Q: The target is a DUF952 domain-containing protein from Alphaproteobacteria, possibly just one domain of it: MKVHCNVVYRVFKKEEFEEFKNKELFSGNTLDKESGFIHLSTKKQIFGTITKYYLEEKDLKVVKFNTSDLKHKLKWEKSRDEDFFPHFYGILRFDWITEIL
The starting binder is an antibody Fv, with heavy (HC) and light (LC) chains each numbered sequentially: VH: QVHLVQSGSELKKPGASVKVSCKASGYTFTDDEMKWVRQAPGQGLEWMGWIDTDTGEPAYAQGFTGRFVFSLDTSVDTAFLEISSLKTEDTGIYYCATGPSGDDDDSSSFRYPLAVWGRGTLVTVSS VL: QSVLTQPPSASGTPGQSVNISCSGSSSNIGLFSVYWYQQLPGTAPKLLIYRSDFRRSGVPDRFSGSKSDTSASLAISGLRSEDEADYYCATKDLETQQLLFGGGTKLTVL

Co-folded model of the target and the binder:
Amino acid sequence: MKVHCNVVYRVFKKEEFEEFKNKELFSGNTLDKESGFIHLSTKKQIFGTITKYYLEEKDLKVVKFNTSDLKHKLKWEKSRDEDFFPHFYGILRFDWITEIL
Amino acid sequence: QVHLVQSGSELKKPGASVKVSCKASGYTFTDDEMKWVRQAPGQGLEWMGWIDTDTGEPAYAQGFTGRFVFSLDTSVDTAFLEISSLKTEDTGIYYCATGPSGDDDDSSSFRYPLAVWGRGTLVTVSS
Amino acid sequence: QSVLTQPPSASGTPGQSVNISCSGSSSNIGLFSVYWYQQLPGTAPKLLIYRSDFRRSGVPDRFSGSKSDTSASLAISGLRSEDEADYYCATKDLETQQLLFGGGTKLTVL
């Protein structure tokens, strides 16, 4: 089943975001590397992602990307709650950012 | 080696149209966007926008959302800039540019470090 | 409208150093890398600096870039007559999602 979204989001810890900004490339955190892809979210999935994985974190950066920049390396795969989640099989580029919430 | 070869200079009258070509070689054409930059006589560089060579979707800078059209022919790895209803103020050099260089792997990985430029196409609009 | 501001001209004598400034805002230089281009008379622009302070392969080490807050600078040490050119900064603007060029700086080597 194909999901029709024009945008996806990534929740960053403050330190992760600053490293991404400095290096301009992001290959994933520990969980992403263990999974083999970068975990992303739809807008509706952001709250659930924060409450499940980042509940005690302060100064999170929520960053928006266009799906057109991620192209065929963006896959929509079934995960928790029977929802499809956007998984990116590549390296994110800082100059792909369209918004910082 | 990455090359961008642009079509020759054009002399047009106001109201006419022009189509500038930019043929790419030395890399996979659909791996990077094609960017367009204008330079009016004696002026600085002016960003026009880009076209996604994979999807054909253009993105125009403000001021270029009307008479300017980016297009592609991916069968011959060529990007086009078409300007309709030409005005004398459209006179200038039109460059195509892309990220891949073949010579510098860091600069070729990003959208905006225009690593390779065409030589430019002079478009002169005169009555 | 978002603007990158450069001095319209700069000058120096052979062997001296010069700095060319580029001023922007938190939505462009404050977020994204700065690129520097050299345009020799009658030629297409050439990328000198990417990621604000990295020299492209083949660019002499007397060219260096730096960035602080919402400003960037191109430094040229040991000036030579062949450095006489127009220099442009550029960066992405978050609001427009497009590249911005500075107005350019004409460098004269006297």
Where do they meet?

A: The site spans target residues Lys21 to Leu25, Ser68 to Lys71 and Arg93 to Ile100, the last stretch running through a short helix into a strand. Below, binder residues carry HC or LC, and unlabelled residues are the target's. Every structure and binding outcome here is computed, and none is measured. Each step is compared with the reference, the best design so far.

Q: Step 1 makes the replacements LC Leu31Trp and LC Lys92Tyr. The leucine, in CDR-L1, rests on Ile100; the lysine, in CDR-L3, hydrogen-bonds to the backbone of Asp95 and Ile97. True or false: predicted binding weakens.

A: True, by a wide margin, and no reliable pose emerges. Tryptophan may be too bulky, and tyrosine cannot mimic lysine's amine, but their effects cannot be separated.

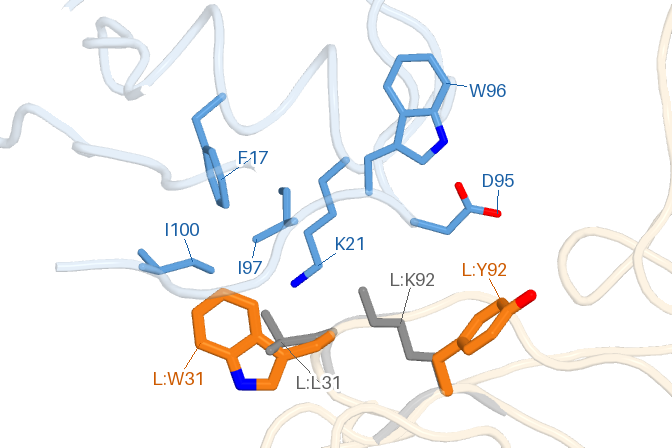
LC Leu31Trp and LC Lys92Tyr near Asp95, Ile97 and Ile100, with old side chains gray, new ones orange and target residues blue. Here and below, any dashes link polar atoms that lie close in one sampled model; some don't hold up in repeat predictions, and the text doesn't count them.

Q: Step 2 pairs HC Thr30Gly with LC Phe32Tyr. The threonine grazes Lys71, while the phenylalanine lies against Phe94 and Asp95. Which way, if any, does predicted binding move?

A: Downward, and the pose becomes uncertain. An added hydroxyl may disturb the ring's fit, though glycine could also loosen CDR-H1.

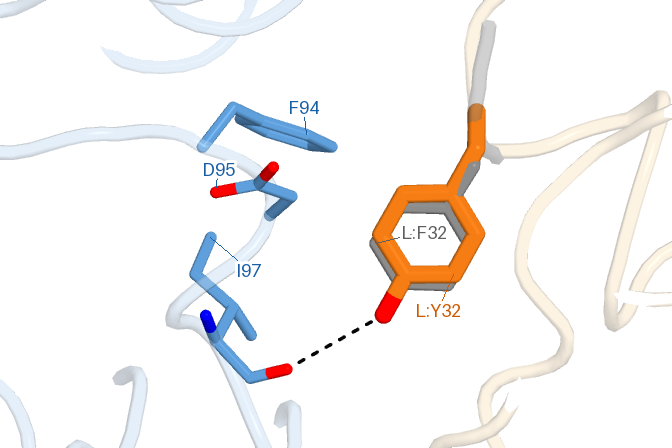
LC Phe32Tyr beside Phe94, Asp95 and Ile97.

Q: Step 3 tries HC Phe110Ser and LC Lys92Ala. The CDR-H3 ring covers Glu24 and Leu25, and the lysine holds the backbone of Asp95 and Ile97. Does this reduce predicted affinity?

A: Yes, sharply, leaving no trustworthy pose. The smaller side chains presumably give up both nonpolar packing and hydrogen bonds.

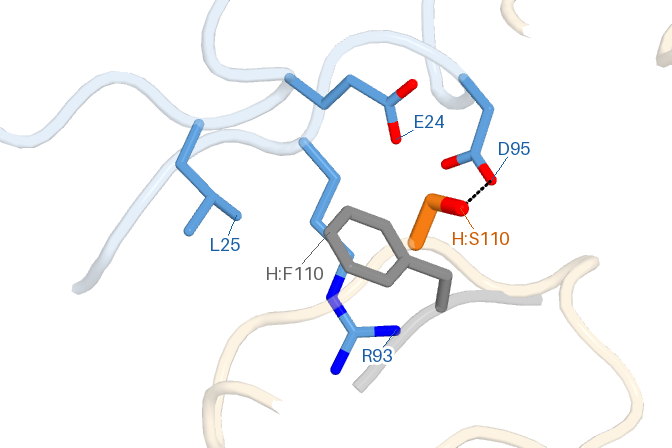
HC Phe110Ser with Glu24, Leu25 and Arg93.

Q: Step 4 brings HC Asp32Tyr and HC Asp54Glu. The first aspartate has no lasting target contact; the second, in CDR-H2, just reaches Lys71. What affinity change is expected?

A: An increase, making this the reference. HC Glu54 forms a salt bridge with Lys71, as HC Asp52 does from the start. Its extra methylene plausibly supplies the reach, although HC Tyr32, still without steady contact, may help indirectly.

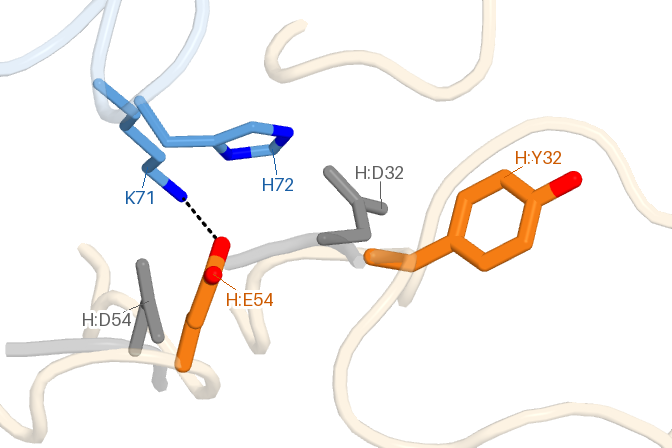
HC Asp54Glu and HC Asp32Tyr, with Lys71 and His72.

Q: Step 5 introduces LC Phe32Lys and LC Lys92Asp, replacing the ring on Phe94 and Asp95 and the amine bonded to the nearby backbone. True or false: the modelled binding gets weaker.

A: True, far weaker, with no dependable pose. Lysine lacks a flat packing face, and aspartate cannot donate hydrogen bonds to backbone carbonyls and may repel Asp95. Either could be responsible.

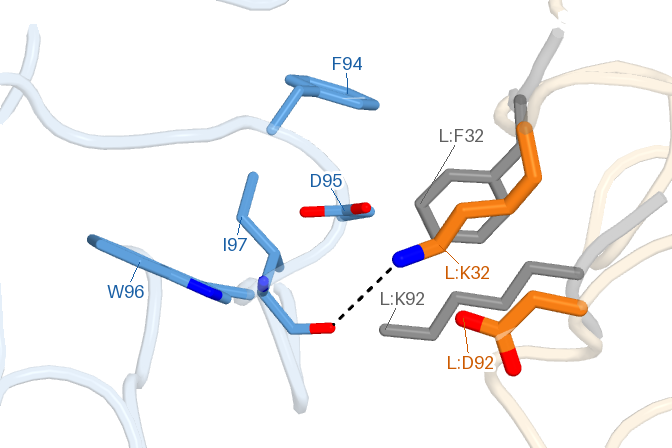
LC Phe32Lys and LC Lys92Asp around Phe94, Asp95 and Ile97.

Q: Step 6 combines HC Pro113Gly and LC Gln97Asn. The proline makes no steady contact; the glutamine sits against Thr98 and hydrogen-bonds to its backbone. In what direction does computed binding go?

A: Upward, and both replacements enter the reference. Asparagine keeps both Thr98 contacts, glycine makes none, and LC Leu94 gains packing on Ile100. The shorter amide may let CDR-L3 settle against the strand, or glycine may relax CDR-H3.

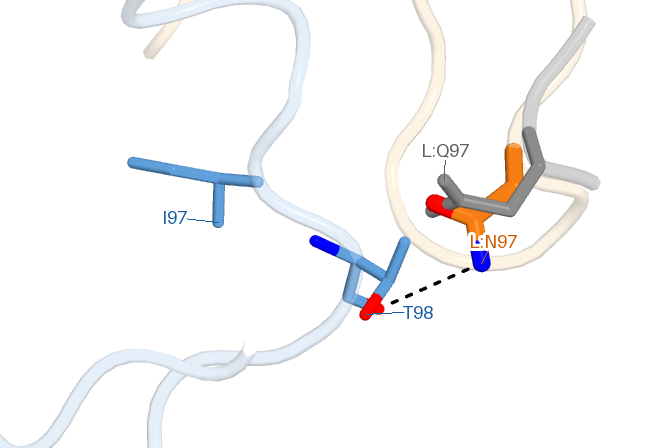
LC Gln97Asn next to Ile97 and Thr98.

Q: Step 7 tests HC Phe110Leu with LC Asn97Gln. In this reference the ring leans on Arg93, and the asparagine bonds to the Thr98 backbone. Is predicted affinity reduced?

A: Yes. Leucine finds no steady contact, glutamine touches Thr98 without the hydrogen bond, and LC Leu94 loses Ile100. This mirror of step 6 supports asparagine, though losing the ring may matter as much.

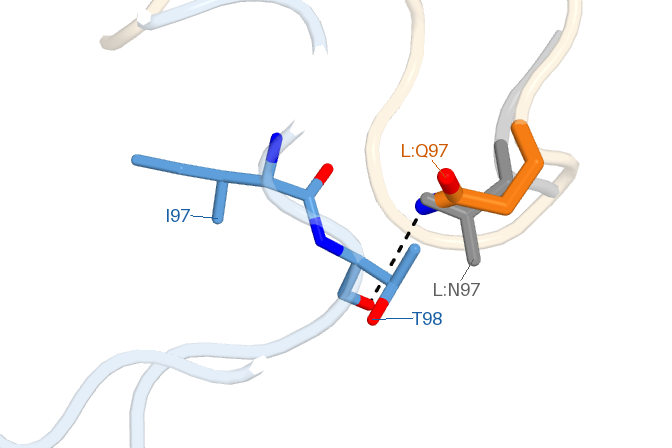
LC Asn97Gln alongside Ile97 and Thr98.

Q: Step 8 makes HC Gly99Ser, HC Ser109Leu and LC Glu95Lys. HC Ser109 brushes Arg93, and the other two have no regular contact. What is the expected change in affinity?

A: An increase, so all three join the reference. None of the new residues touches the target steadily, so contacts do not explain the gain. Loop shape or overall charge might.

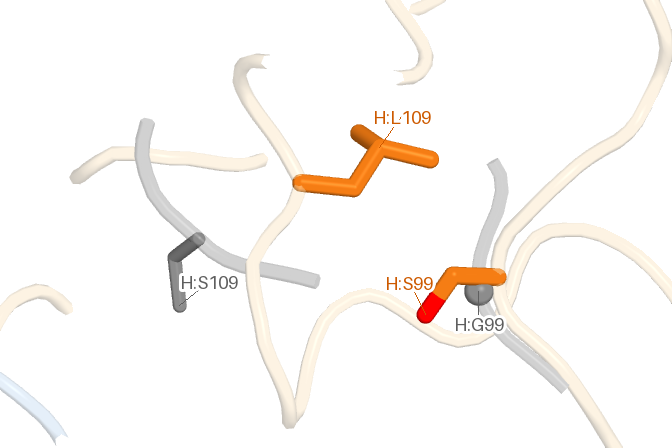
HC Ser109Leu and HC Gly99Ser, with no target residue close enough to draw.

Q: Step 9 has HC Glu57Ser and LC Leu94Phe. The glutamate skims Ser68; the leucine nestles against Ile97, Thr98 and Ile100. True or false: the prediction is for weaker binding.

A: True, much weaker, and the binder cannot be placed with confidence. A rigid ring may not fit where branched leucine does, though the serine's share is unknown.

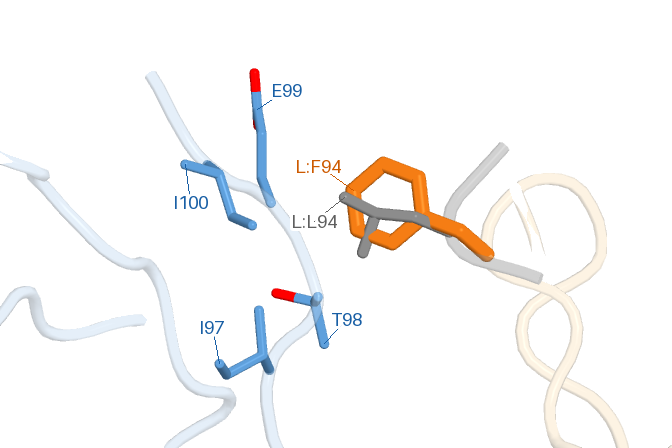
LC Leu94Phe by Ile97, Thr98, Glu99 and Ile100.

Q: Step 10 involves HC Arg111Gly and LC Gly30Pro. The arginine forms a salt bridge with Asp69 and a backbone hydrogen bond to Asp95; the glycine's backbone bonds to Lys21. Where does modelled binding head?

A: Steeply downward. The new residues only graze Arg93 and Lys21, respectively, and the pose shifts. Hydrogen bonds appear elsewhere, to Asp69, Lys71 and Arg93, but HC Phe110 leaves Glu24 and Leu25, and LC Leu31 leaves Ile100. Losing the charge pair and stiffening CDR-L1 could each unseat the binder.

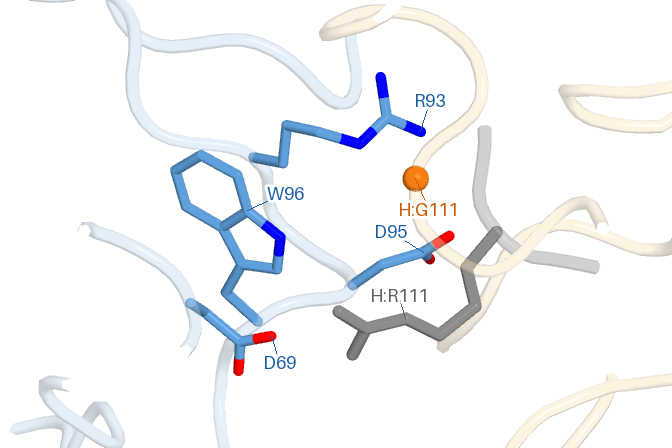
HC Arg111Gly among Asp69, Arg93 and Asp95.

Q: Step 11 makes LC Leu31Ala and LC Arg51Gly. The leucine contacts Ile100; the arginine, in CDR-L2, bonds to the Asn22 backbone and pairs with Glu24. Does computed affinity fall?

A: Yes, greatly, and no convincing pose remains. Alanine probably cannot reach Ile100, and glycine offers Glu24 no countercharge.

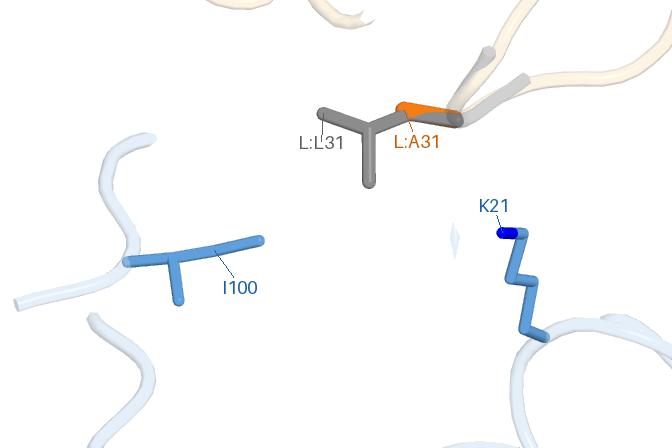
LC Leu31Ala with Lys21 and Ile100.

Q: Step 12 groups HC Arg111Leu, HC Tyr112Phe and LC Phe32Thr. The arginine engages Asp69 and Asp95, the tyrosine lightly touches Asp95, and the phenylalanine packs against Phe94 and Asp95. What is expected of affinity?

A: A large decrease, with the pose unresolved. Removing a salt bridge and an aromatic contact together is a likely cause, but no one replacement can be blamed.

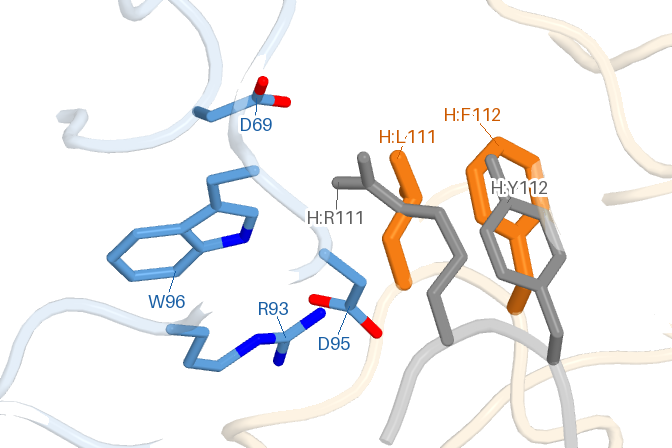
HC Arg111Leu and HC Tyr112Phe near Asp69, Arg93 and Asp95.

Q: Step 13 couples HC Asp52Leu with LC Gly30Glu. The aspartate is salt-bridged to Lys71, and the glycine bonds through its backbone to Lys21. True or false: binding is predicted to weaken.

A: True. LC Glu30 preserves the backbone bond and HC Ser107 picks up Leu25, but HC Leu52 merely brushes Ser68 and Asp69. The lost charge pair is the likelier cause.

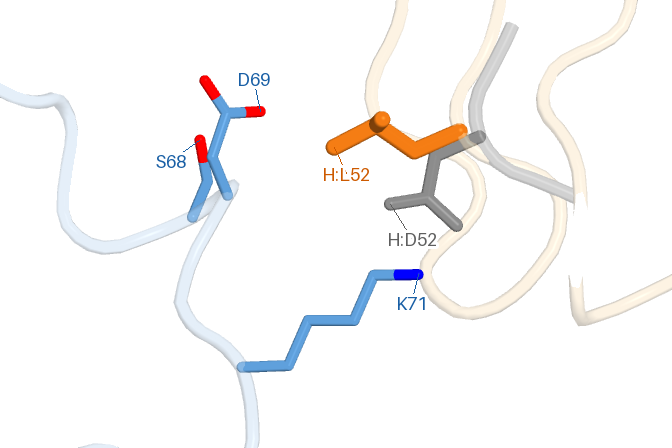
HC Asp52Leu beside Ser68, Asp69 and Lys71.

Q: Step 14 uses HC Asp52His and HC Arg111His, replacing the salt-bridge partners of Lys71 and Asp69. Which way does predicted binding shift, if at all?

A: Far downward. HC His52 hardly meets Ser68 and Asp69, while HC His111 lies on Arg93 and Asp95. HC Glu54 also loses its bridge, though still touching Lys71, and HC Phe110 comes off Glu24 and Leu25. Mostly neutral histidine apparently stands in for neither charge.

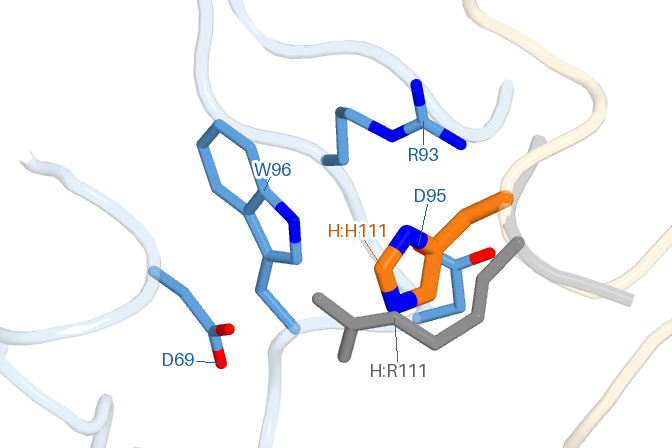
HC Arg111His with Asp69, Arg93 and Asp95.

Q: Step 15 makes HC Pro100Ala, LC Phe54Glu and LC Gln98Ser, at positions lacking steady target contact. Does it lower modelled affinity?

A: No, it stays about the same, and the reference stands. The new residues also stay clear of the target. LC Asn97 loses its hydrogen bond to Thr98, so that bond alone may not be decisive.

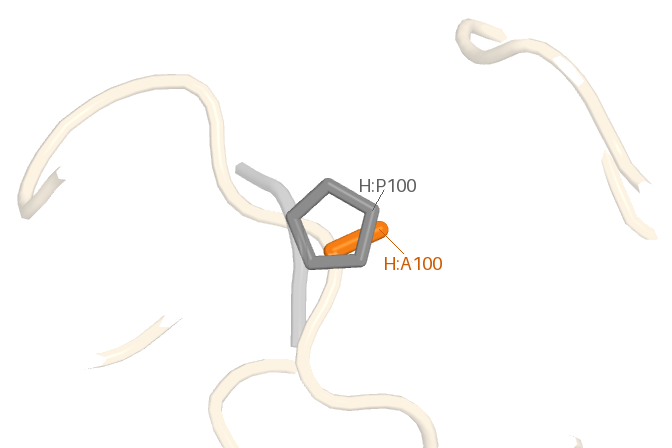
HC Pro100Ala, with no target residue near enough to show.

Q: Step 16 joins LC Ser33Lys to LC Phe54Glu. The serine hydrogen-bonds to Glu24, and the phenylalanine has no lasting contact. What affinity change is predicted?

A: An increase, and the pair is carried forward. LC Lys33 bonds to the Asn22 backbone and packs along Asn22 and Glu24, a long, positive side chain beside an acid. LC Glu54 makes no steady contact and was also in the neutral step 15, so lysine is the likelier contributor.

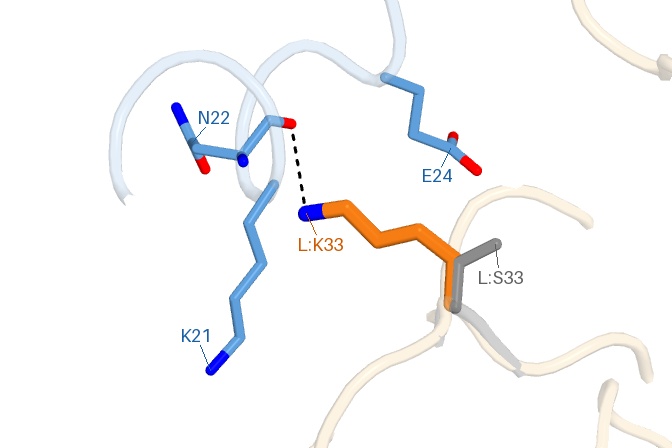
LC Ser33Lys near Lys21, Asn22 and Glu24.

Q: Step 17 applies LC Phe32Tyr and LC Lys33Glu. The ring rests on Phe94 and Asp95, the lysine on Asn22 and Glu24. True or false: computed binding becomes weaker.

A: True, markedly so. Tyrosine keeps Phe94 and bonds to the Ile97 backbone but loses Asp95. Glutamate gives up Asn22 and presses a like charge against Glu24. Repulsion probably contributes, although tyrosine also features in the setback of step 2.

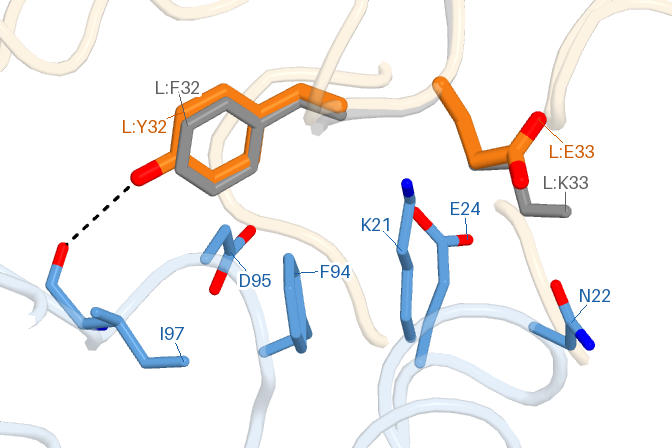
LC Lys33Glu and LC Phe32Tyr with Asn22, Glu24, Phe94, Asp95 and Ile97.

Q: Step 18 makes HC Phe110Trp, HC Arg111Leu and HC Tyr112Phe. The phenylalanine covers Glu24, Leu25 and Arg93, the arginine holds Asp69 and Asp95, and the tyrosine grazes Asp95. In what direction does expected binding move?

A: Strongly downward. Tryptophan only skirts Arg93 and Asp95, while the other two pack on Asp95. HC Glu33 no longer sits near the like-charged Asp69, but that relief seems too small to repay the lost salt bridge and packing.

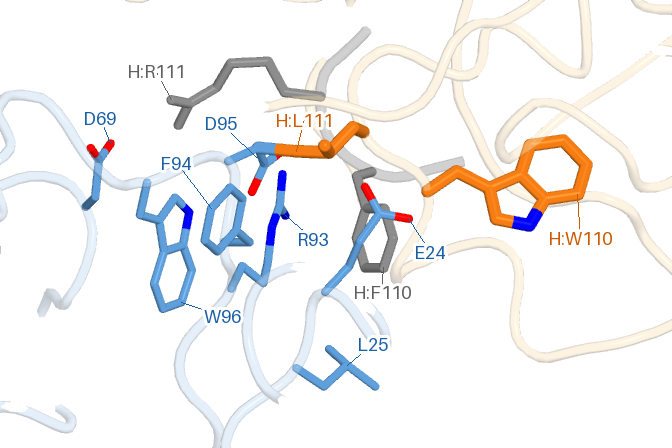
HC Phe110Trp and HC Arg111Leu with Glu24, Leu25, Asp69, Arg93 and Asp95.

Q: Which design comes out best?

A: The one from step 16, predicted to bind far better than the start, with a confidently modelled interface. It carries HC Asp32Tyr, Asp54Glu, Gly99Ser, Ser109Leu and Pro113Gly, plus LC Ser33Lys, Phe54Glu, Glu95Lys and Gln97Asn.
Its sequence is: VH: QVHLVQSGSELKKPGASVKVSCKASGYTFTDYEMKWVRQAPGQGLEWMGWIDTETGEPAYAQGFTGRFVFSLDTSVDTAFLEISSLKTEDTGIYYCATSPSGDDDDSSLFRYGLAVWGRGTLVTVSS VL: QSVLTQPPSASGTPGQSVNISCSGSSSNIGLFKVYWYQQLPGTAPKLLIYRSDERRSGVPDRFSGSKSDTSASLAISGLRSEDEADYYCATKDLKTNQLLFGGGTKLTVL

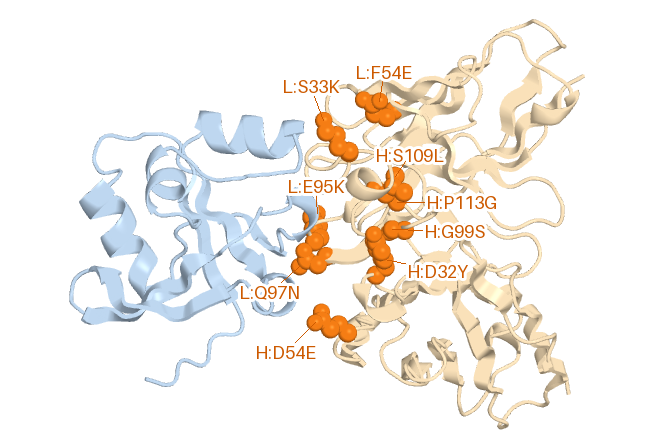
The final complex, with the target pale blue, the binder pale orange and side chains differing from the start as orange spheres.

Q: What does this target want from a binder?

A: The predictions favor matched charges: acids at HC 52 and HC 54 for Lys71, arginine at HC 111 for Asp69, and LC Arg51 and LC Lys33 beside Asn22 and Glu24. They favor backbone hydrogen bonds too, from LC Lys92 to Asp95 and Ile97, and from a short amide at LC 97 to Thr98.

Packing appears sensitive to size. Phenylalanine is preferred at HC 110, over Glu24, Leu25 and Arg93, and at LC 32, against Phe94 and Asp95. Leucine suits LC 31 and LC 94, around Ile100.

Since every step changes several residues, these preferences are inferences. The predictions argue against removing the salt bridges, placing acid beside Glu24 or Asp95, putting proline at LC 30, and enlarging or shrinking those rings and leucines.